# Nanobody substitutions against a bacterial RNA-binding protein

Target, a bacterial RNA-binding protein (possibly one domain of it): MNTIIINQEPVELFKILKFEGIVGSGGEAKMVISEGLVKVNGEVETQKRKKVVSGDTIEFMDESYNVTLGE

Starting nanobody, numbered sequentially along its chain: EVQLVESGGGVVQPGRSLRLSCAASGFTSRFPYMHWVRQAPGKGLEWIGNILLGVGTDYNPSLKSLVTISRDDSTNTLYLQMNSLRAEDTAIYYCARQRTYRSPFDYWGKGTLVTVSS

The two are predicted to dock like this:
Amino acid sequence: MNTIIINQEPVELFKILKFEGIVGSGGEAKMVISEGLVKVNGEVETQKRKKVVSGDTIEFMDESYNVTLGE
Amino acid sequence: EVQLVESGGGVVQPGRSLRLSCAASGFTSRFPYMHWVRQAPGKGLEWIGNILLGVGTDYNPSLKSLVTISRDDSTNTLYLQMNSLRAEDTAIYYCARQRTYRSPFDYWGKGTLVTVSS
Repeated sequence: MNTIIINQEPVELFKILKFEGIVGSGGEAKMVISEGLVKVNGEVETQKRKKVVSGDTIEFMDESYNVTLGE
Repeated sequence: EVQLVESGGGVVQPGRSLRLSCAASGFTSRFPYMHWVRQAPGKGLEWIGNILLGVGTDYNPSLKSLVTISRDDSTNTLYLQMNSLRAEDTAIYYCARQRTYRSPFDYWGKGTLVTVSS
């Protein structure tokens, strides 16, 4: 289980994937989301701009990421 | 188990084209990043390029005009098209998988040898 620390909430799903280096660009992030490769809270999420908050879980390629609001 | 098997290598004449294949198996879902890397005799590894989900490619700038990476999702097969081959393209060619952009390459094939010689 990996932790993603966000500085404010909500944050759009595709921005998290880009910022965390899960994908290499915003375009790649939108593509993997639209292809159904990303789950949020256990469910496939295809909305590229899904608003993510602290406590959400993101899954990609059998990796799980807990989202936590930092300082 | 995850396996990557390259094929299509062999001896070719300078100026010819060659297409290499990488068959992937043991994956339970589609994989986002696949790479081609080569190693010439006595040299280090040289990254050729990658492809994301069959639609996005990125290439080593020094090779961009000579190579094309493609992928057939229905057969889980990665391809490397090489054109205008030169003696310096003699190398073992590997395919490799990467789960996320920041992750290390987690699976490599055994490689296929390409020899460019007249």

The structures and outcomes here are all computed, not measured in an experiment.

## Variant 1: L52→M and G56→S

In the nanobody's CDR2 loop, L52 rests against target E28, while G56 has no stable contact. What happens with methionine and serine in their places?

Prediction: The pair is predicted to improve binding greatly, and this variant becomes the parent. M52 keeps the E28 contact and reaches target V32, while S56 grazes target M31. Binder F31 also gains contact with target M61, and binder L53 with target M31. Broader hydrophobic packing may explain the gain, though neither substitution is tested alone.

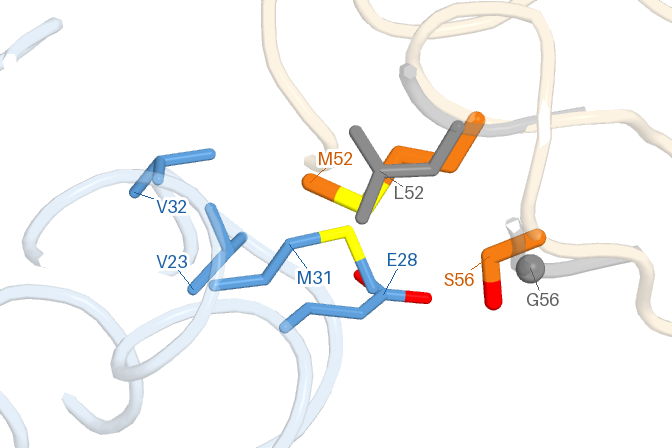
L52→M and G56→S beside target V23, E28, M31 and V32, with old side chains gray, new ones orange and target residues blue. These views use one predicted model apiece and draw its polar contacts as dashes; a bond that most other predictions lack is treated as absent in the text.

## Variant 2: F31→M and Y101→F

F31 in CDR1 lies against target M61. Y101 in CDR3 packs against target V23 and G24 and forms backbone hydrogen bonds with G21 and I22. How do methionine and phenylalanine compare?

Prediction: Binding is predicted to be strongly impaired, so the parent stays. Binder M31 has no steady contact, while F101 keeps the tyrosine's contacts. Lost packing on target M61 may contribute, but the missing hydroxyl could matter too.

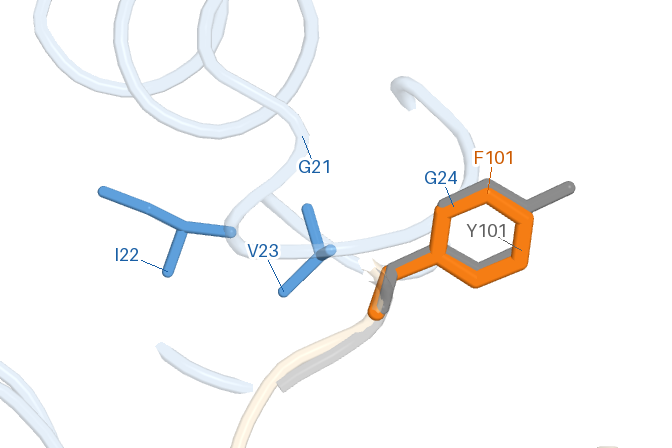
Y101→F beside target G21, I22, V23 and G24.

## Variant 3: R99→Y and T100→N

In CDR3, R99 hydrogen-bonds to the backbone of target M61 and touches M61 and E63. T100 sits against target I22 and F60. What do tyrosine and asparagine do here?

Prediction: They are expected to impair binding severely and are not kept. The nanobody cannot be placed reliably on the target, so its contacts are unknown. Asparagine, lacking threonine's methyl group, may suit the hydrophobic patch poorly.

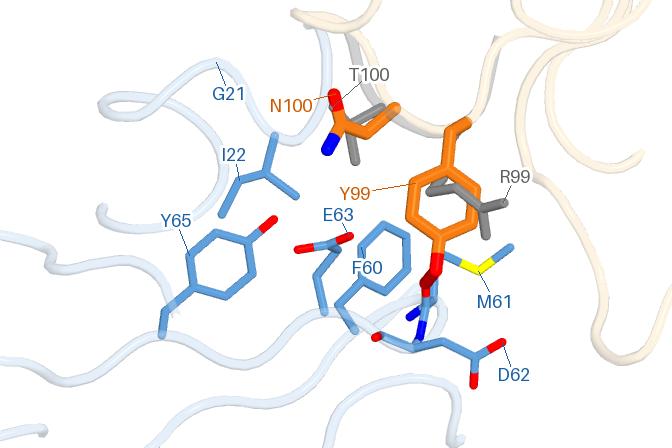
R99→Y and T100→N with target I22, F60, M61 and E63.

## Variant 4: P32→V and M52→Y

P32 in CDR1 nestles against target F60 and M61, and binder M52 against target E28 and V32. What follows from valine at 32 and tyrosine at 52?

Prediction: This variant is predicted to impair binding, and the parent stands. Y52 adds contact with target V23, and binder S56 with E28, but V32 on the binder only brushes M61. Binder T100 loses target F60, and R102 loses its hydrogen bond and salt bridge to target E20. These losses seem to outweigh the added packing.

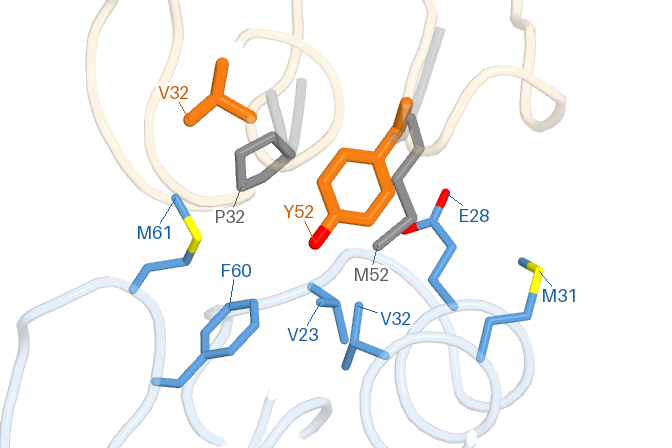
P32→V and M52→Y near target V23, E28, V32, F60 and M61.

## Variant 5: Y101→W and R102→N

Binder Y101 covers target V23 and G24 and bonds to the G21 and I22 backbone. Binder R102 forms a salt bridge with target E20 and hydrogen-bonds to the E20 and G21 backbone. How do tryptophan and asparagine fare?

Prediction: Together they are predicted to improve binding, and both enter the new parent. W101 keeps the packing and the I22 bond but loses the G21 bond. N102 gives up the salt bridge, keeps the hydrogen bonds and adds a side-chain bond to the G21 backbone. A broad ring and a short amide plausibly suit this loop, where glycines leave the backbone accessible, but their separate contributions are unknown.

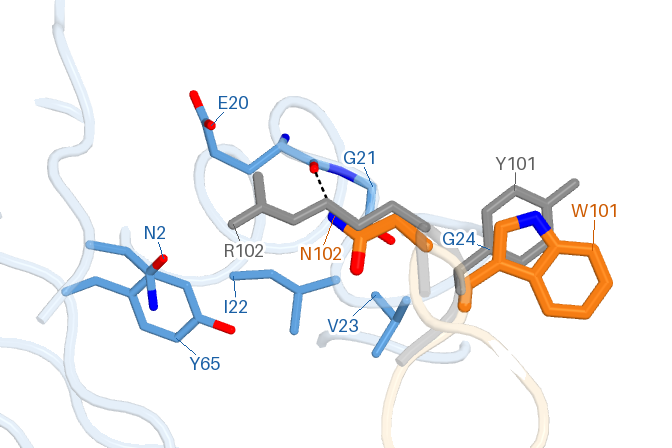
Y101→W and R102→N along target E20, G21, I22, V23 and G24.

## Variant 6: P32→Y and W101→F

Binder P32 touches target F60 and M61, while W101 lies over target V23 and G24. What if the first grows to tyrosine and the second shrinks to phenylalanine?

Prediction: Modelled binding is impaired, leaving the parent in place. F101 keeps the tryptophan's contacts, but Y32 touches only M61, and binder L53 loses target V32 and L37. New contacts, from binder F31 to target L37 and binder S56 to target E28, apparently do not compensate.

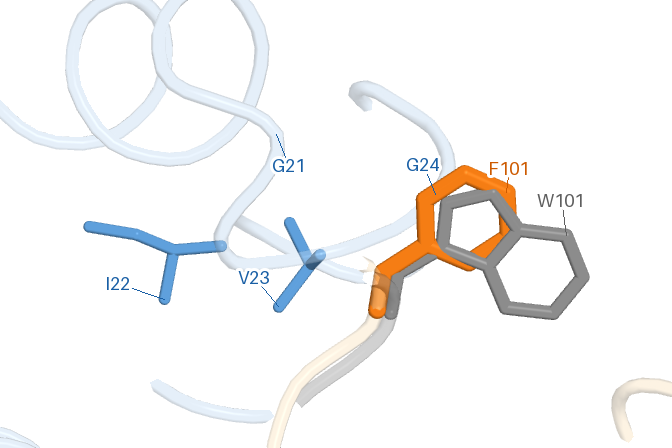
W101→F with target G21, I22, V23 and G24.

## Variant 7: F31→M and W101→F

The ring of binder F31 meets target M61, and that of W101 meets target V23 and G24. What is the effect of methionine at 31 with phenylalanine at 101?

Prediction: A large impairment of binding is predicted, and neither substitution is kept. Binder M31 lacks a stable contact, F101 keeps the same partners, and binder R99 gains a salt bridge to target E63. As in variant 2, lost aromatic packing on M61 is a possible cause.

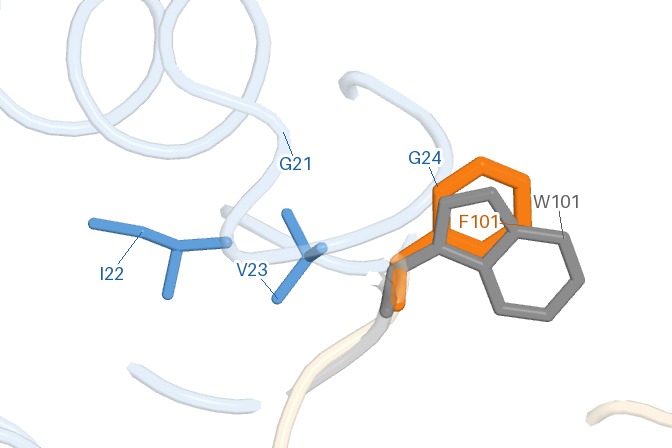
W101→F next to target residues G21 through G24.

## Variant 8: V55→T and W101→F

V55 in CDR2 only skims target M31, while binder W101 covers target V23 and G24. What comes of a polar threonine at 55 and phenylalanine at 101?

Prediction: The combination is predicted to impair binding sharply, so the parent remains. T55 makes no lasting contact, and F101 retains the tryptophan's partners. Such small contact changes do not explain the size of the drop, though the smaller ring may bury less surface.

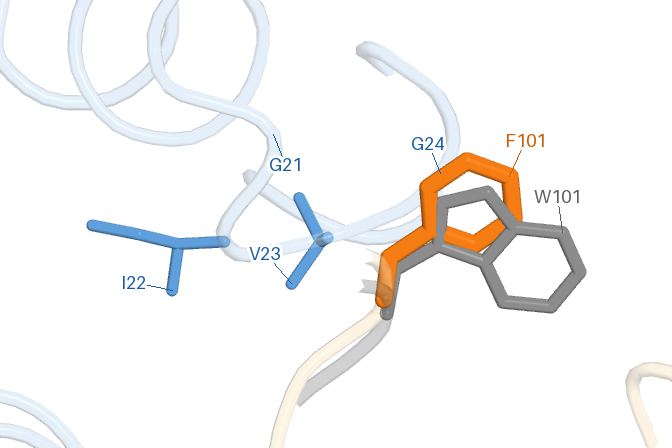
W101→F and target G21, I22, V23 and G24.

## Variant 9: P32→Y and L53→A

Binder P32 contacts target F60 and M61. L53 in CDR2 sits among target M31, V32 and L37. How does the design respond to tyrosine at 32 and alanine at 53?

Prediction: Binding is expected to be greatly impaired, and the variant is dropped. Y32 loses F60 but hydrogen-bonds to target D62, while A53 reaches only target M31. Binder F31, V55 and R99 gain contacts with target L37, M31 and E63, respectively. Alanine is probably too short to fill leucine's hydrophobic site, although Y32 may share the blame.

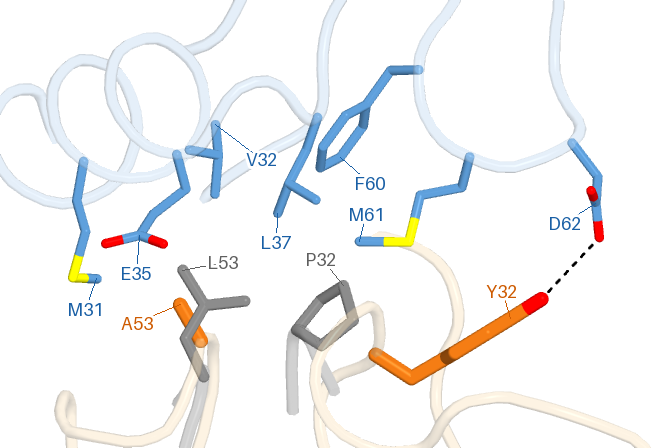
P32→Y and L53→A near target M31, V32, L37, F60, M61 and D62.

## Variant 10: P32→Y and R99→K

Binder P32 rests on target F60 and M61. In this parent, R99 bonds to the M61 backbone and forms a salt bridge with target D62. What do tyrosine and lysine change?

Prediction: They are predicted to impair binding, and the parent is retained. K99 pairs with target E63 instead, and Y32 loses F60. As in variant 6, binder F31 gains target L37 while L53 loses target V32 and L37, suggesting that tyrosine disturbs nearby packing in these combinations.

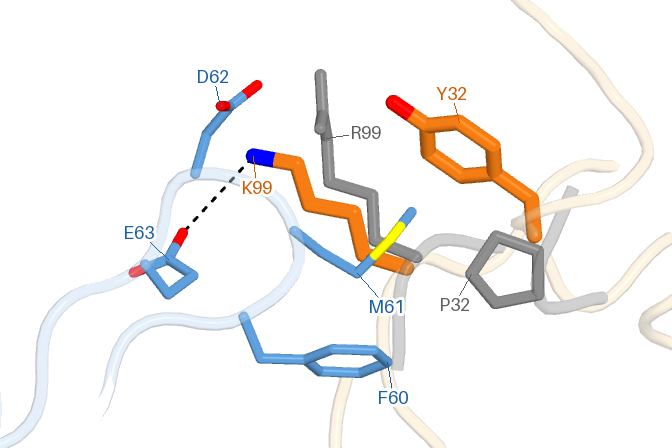
P32→Y and R99→K beside target F60, M61, D62 and E63.

## Variant 11: T57→I and R99→K

T57 in CDR2 has no regular partner on the target, whereas binder R99 engages target M61 and D62. What happens with isoleucine and lysine?

Prediction: Predicted binding is about unchanged, and the parent stays. I57 also lacks a steady contact, and K99 only grazes target F60, M61 and E63. Arginine's particular bonds thus appear dispensable, which points to P32→Y as the likelier problem in variant 10.

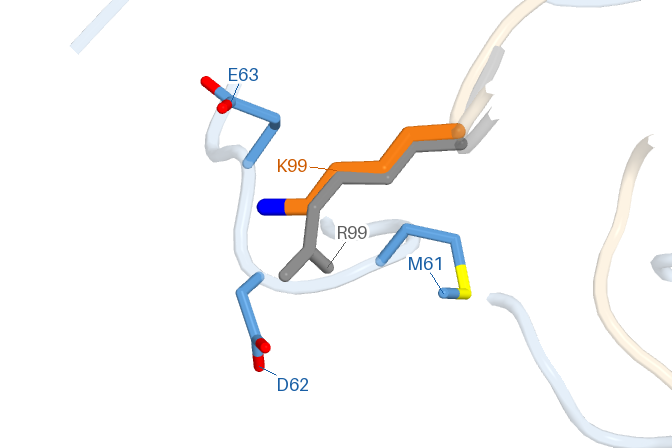
R99→K near target M61, D62 and E63.

## Variant 12: Y33→I and L53→W

Y33 in CDR1 packs against target E28 and hydrogen-bonds to both E28 and the G24 backbone. Binder L53 touches target M31, V32 and L37. How do isoleucine at 33 and tryptophan at 53 perform?

Prediction: Severely impaired binding is predicted, so both are discarded. No dependable bound arrangement emerges. Isoleucine cannot make tyrosine's side-chain hydrogen bonds, and tryptophan may crowd the leucine site, so either could be responsible.

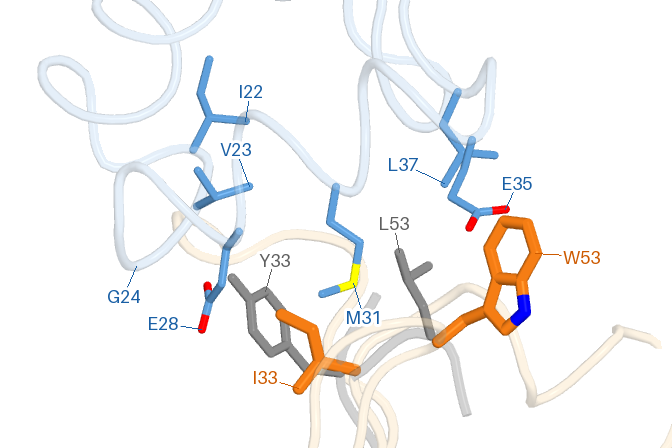
Y33→I and L53→W laid onto the parent's pose, near target G24, E28, M31 and L37.

## Variant 13: F31→M and P32→Y

Binder F31 and P32 both touch target M61, and P32 also reaches F60. What if these neighbours become methionine and tyrosine?

Prediction: This pairing is predicted to impair binding heavily and is not carried forward. Both new residues touch M61, but position 32 loses F60. Binder V55 gains packing on target M31, and R99 a salt bridge to target E63. The original aromatic ring and rigid proline may fit this patch more closely.

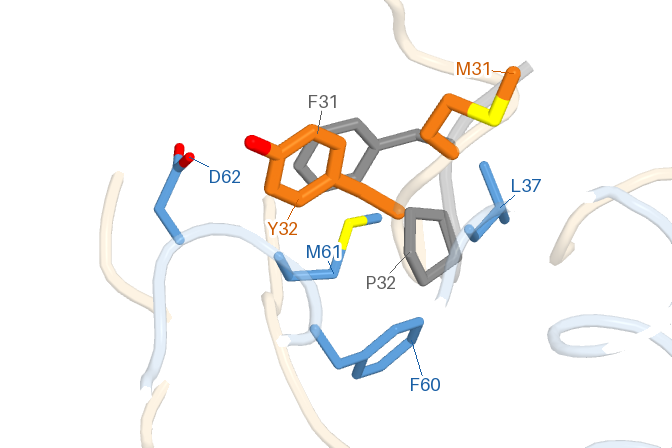
F31→M and P32→Y with target L37, F60, M61 and D62.

## Variant 14: T57→I and W101→F

Binder T57 makes no consistent contact, while W101 packs against target V23 and G24 and bonds to the I22 backbone. What results from isoleucine at 57 and phenylalanine at 101?

Prediction: Computed binding is strongly impaired, and the parent holds. Neither position changes partners, and binder M52 and V55 even gain packing on target V32 and M31, so the contacts offer no explanation. Since T57→I appears tolerated in variant 11, the smaller ring at 101 is the likelier cause.

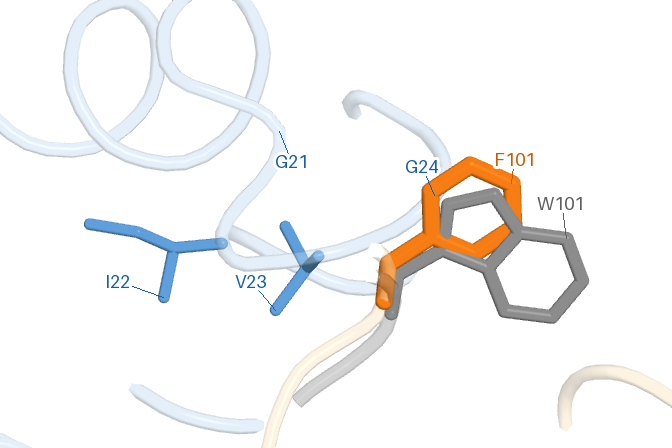
W101→F alongside target G21, I22, V23 and G24.

## Variant 15: R99→V and T100→V

Binder R99 bonds to target M61 and D62, and T100 lies against target I22 and F60. How does valine do at both positions?

Prediction: The valines are predicted to impair binding greatly and are not adopted. V99 touches M61 without the hydrogen bond or salt bridge, while V100 keeps threonine's packing. Lysine also loses those bonds in variant 11 at little apparent cost, so the cause may be lost length or charge at 99, or the missing hydroxyl at 100.

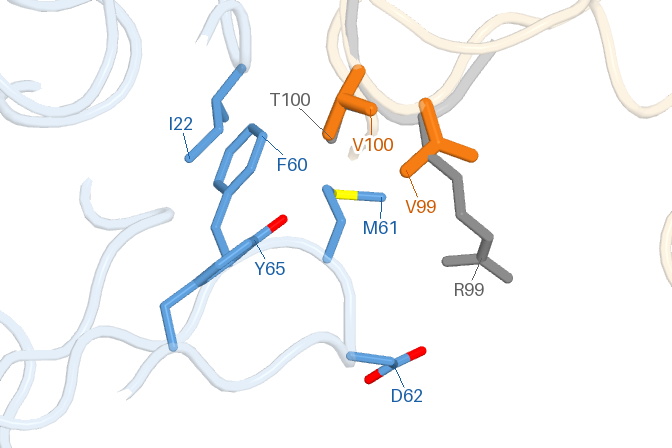
R99→V and T100→V near target I22, F60, M61 and D62.

## Variant 16: Y33→K and N102→H

Binder Y33 hydrogen-bonds to target G24 and E28, and N102 to the backbone of target E20 and G21. What do lysine at 33 and histidine at 102 bring?

Prediction: They are expected to impair binding drastically, and the parent is unchanged. The bound position is too uncertain to assign contacts. Lysine could in principle pair with E28, but probably cannot reproduce tyrosine's packing and bond geometry. Histidine may also fit the target backbone less well.

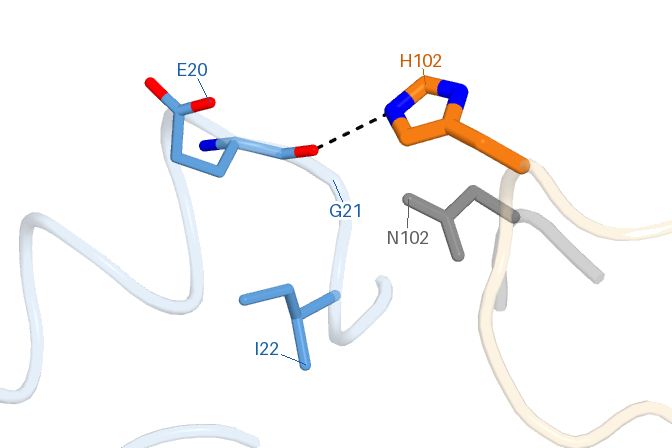
N102→H beside target E20, G21 and I22.

## What this target wants from a binder

The best design is variant 5, which carries L52→M, G56→S, Y101→W and R102→N and is predicted to bind far better than the start.

Its sequence: EVQLVESGGGVVQPGRSLRLSCAASGFTSRFPYMHWVRQAPGKGLEWIGNIMLGVSTDYNPSLKSLVTISRDDSTNTLYLQMNSLRAEDTAIYYCARQRTWNSPFDYWGKGTLVTVSS

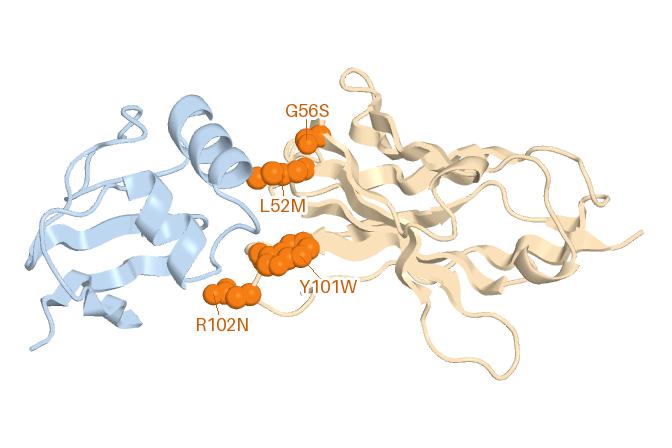
The whole final complex, with the target pale blue, the binder pale orange and side chains that differ from the start as orange spheres.

The predictions favor hydrophobic packing combined with hydrogen bonds to the target's backbone. Because substitutions come in pairs, preferences at single positions are inferences.

In CDR1, they favor aromatic F31 on target M61, compact P32 on F60 and M61, and Y33 bridging target G24 and E28. Binder R30 adds a salt bridge to target E35, though its value is untested. In CDR2, medium-sized hydrophobic side chains suit the target's helix and its surroundings: M52 against E28, and L53 against M31, V32 and L37.

In CDR3, the predictions favor a long, positive side chain at 99, threonine at 100 against target I22 and F60, tryptophan at 101 over target V23 and G24, and a small amide at 102 for the E20 and G21 backbone.

They argue against phenylalanine at binder position 101, methionine at 31, replacing P32 or Y33, a much smaller or larger residue at 53, and removing the charge at 99 together with T100. Extra contacts elsewhere, even salt bridges, do not by themselves signal better predicted binding.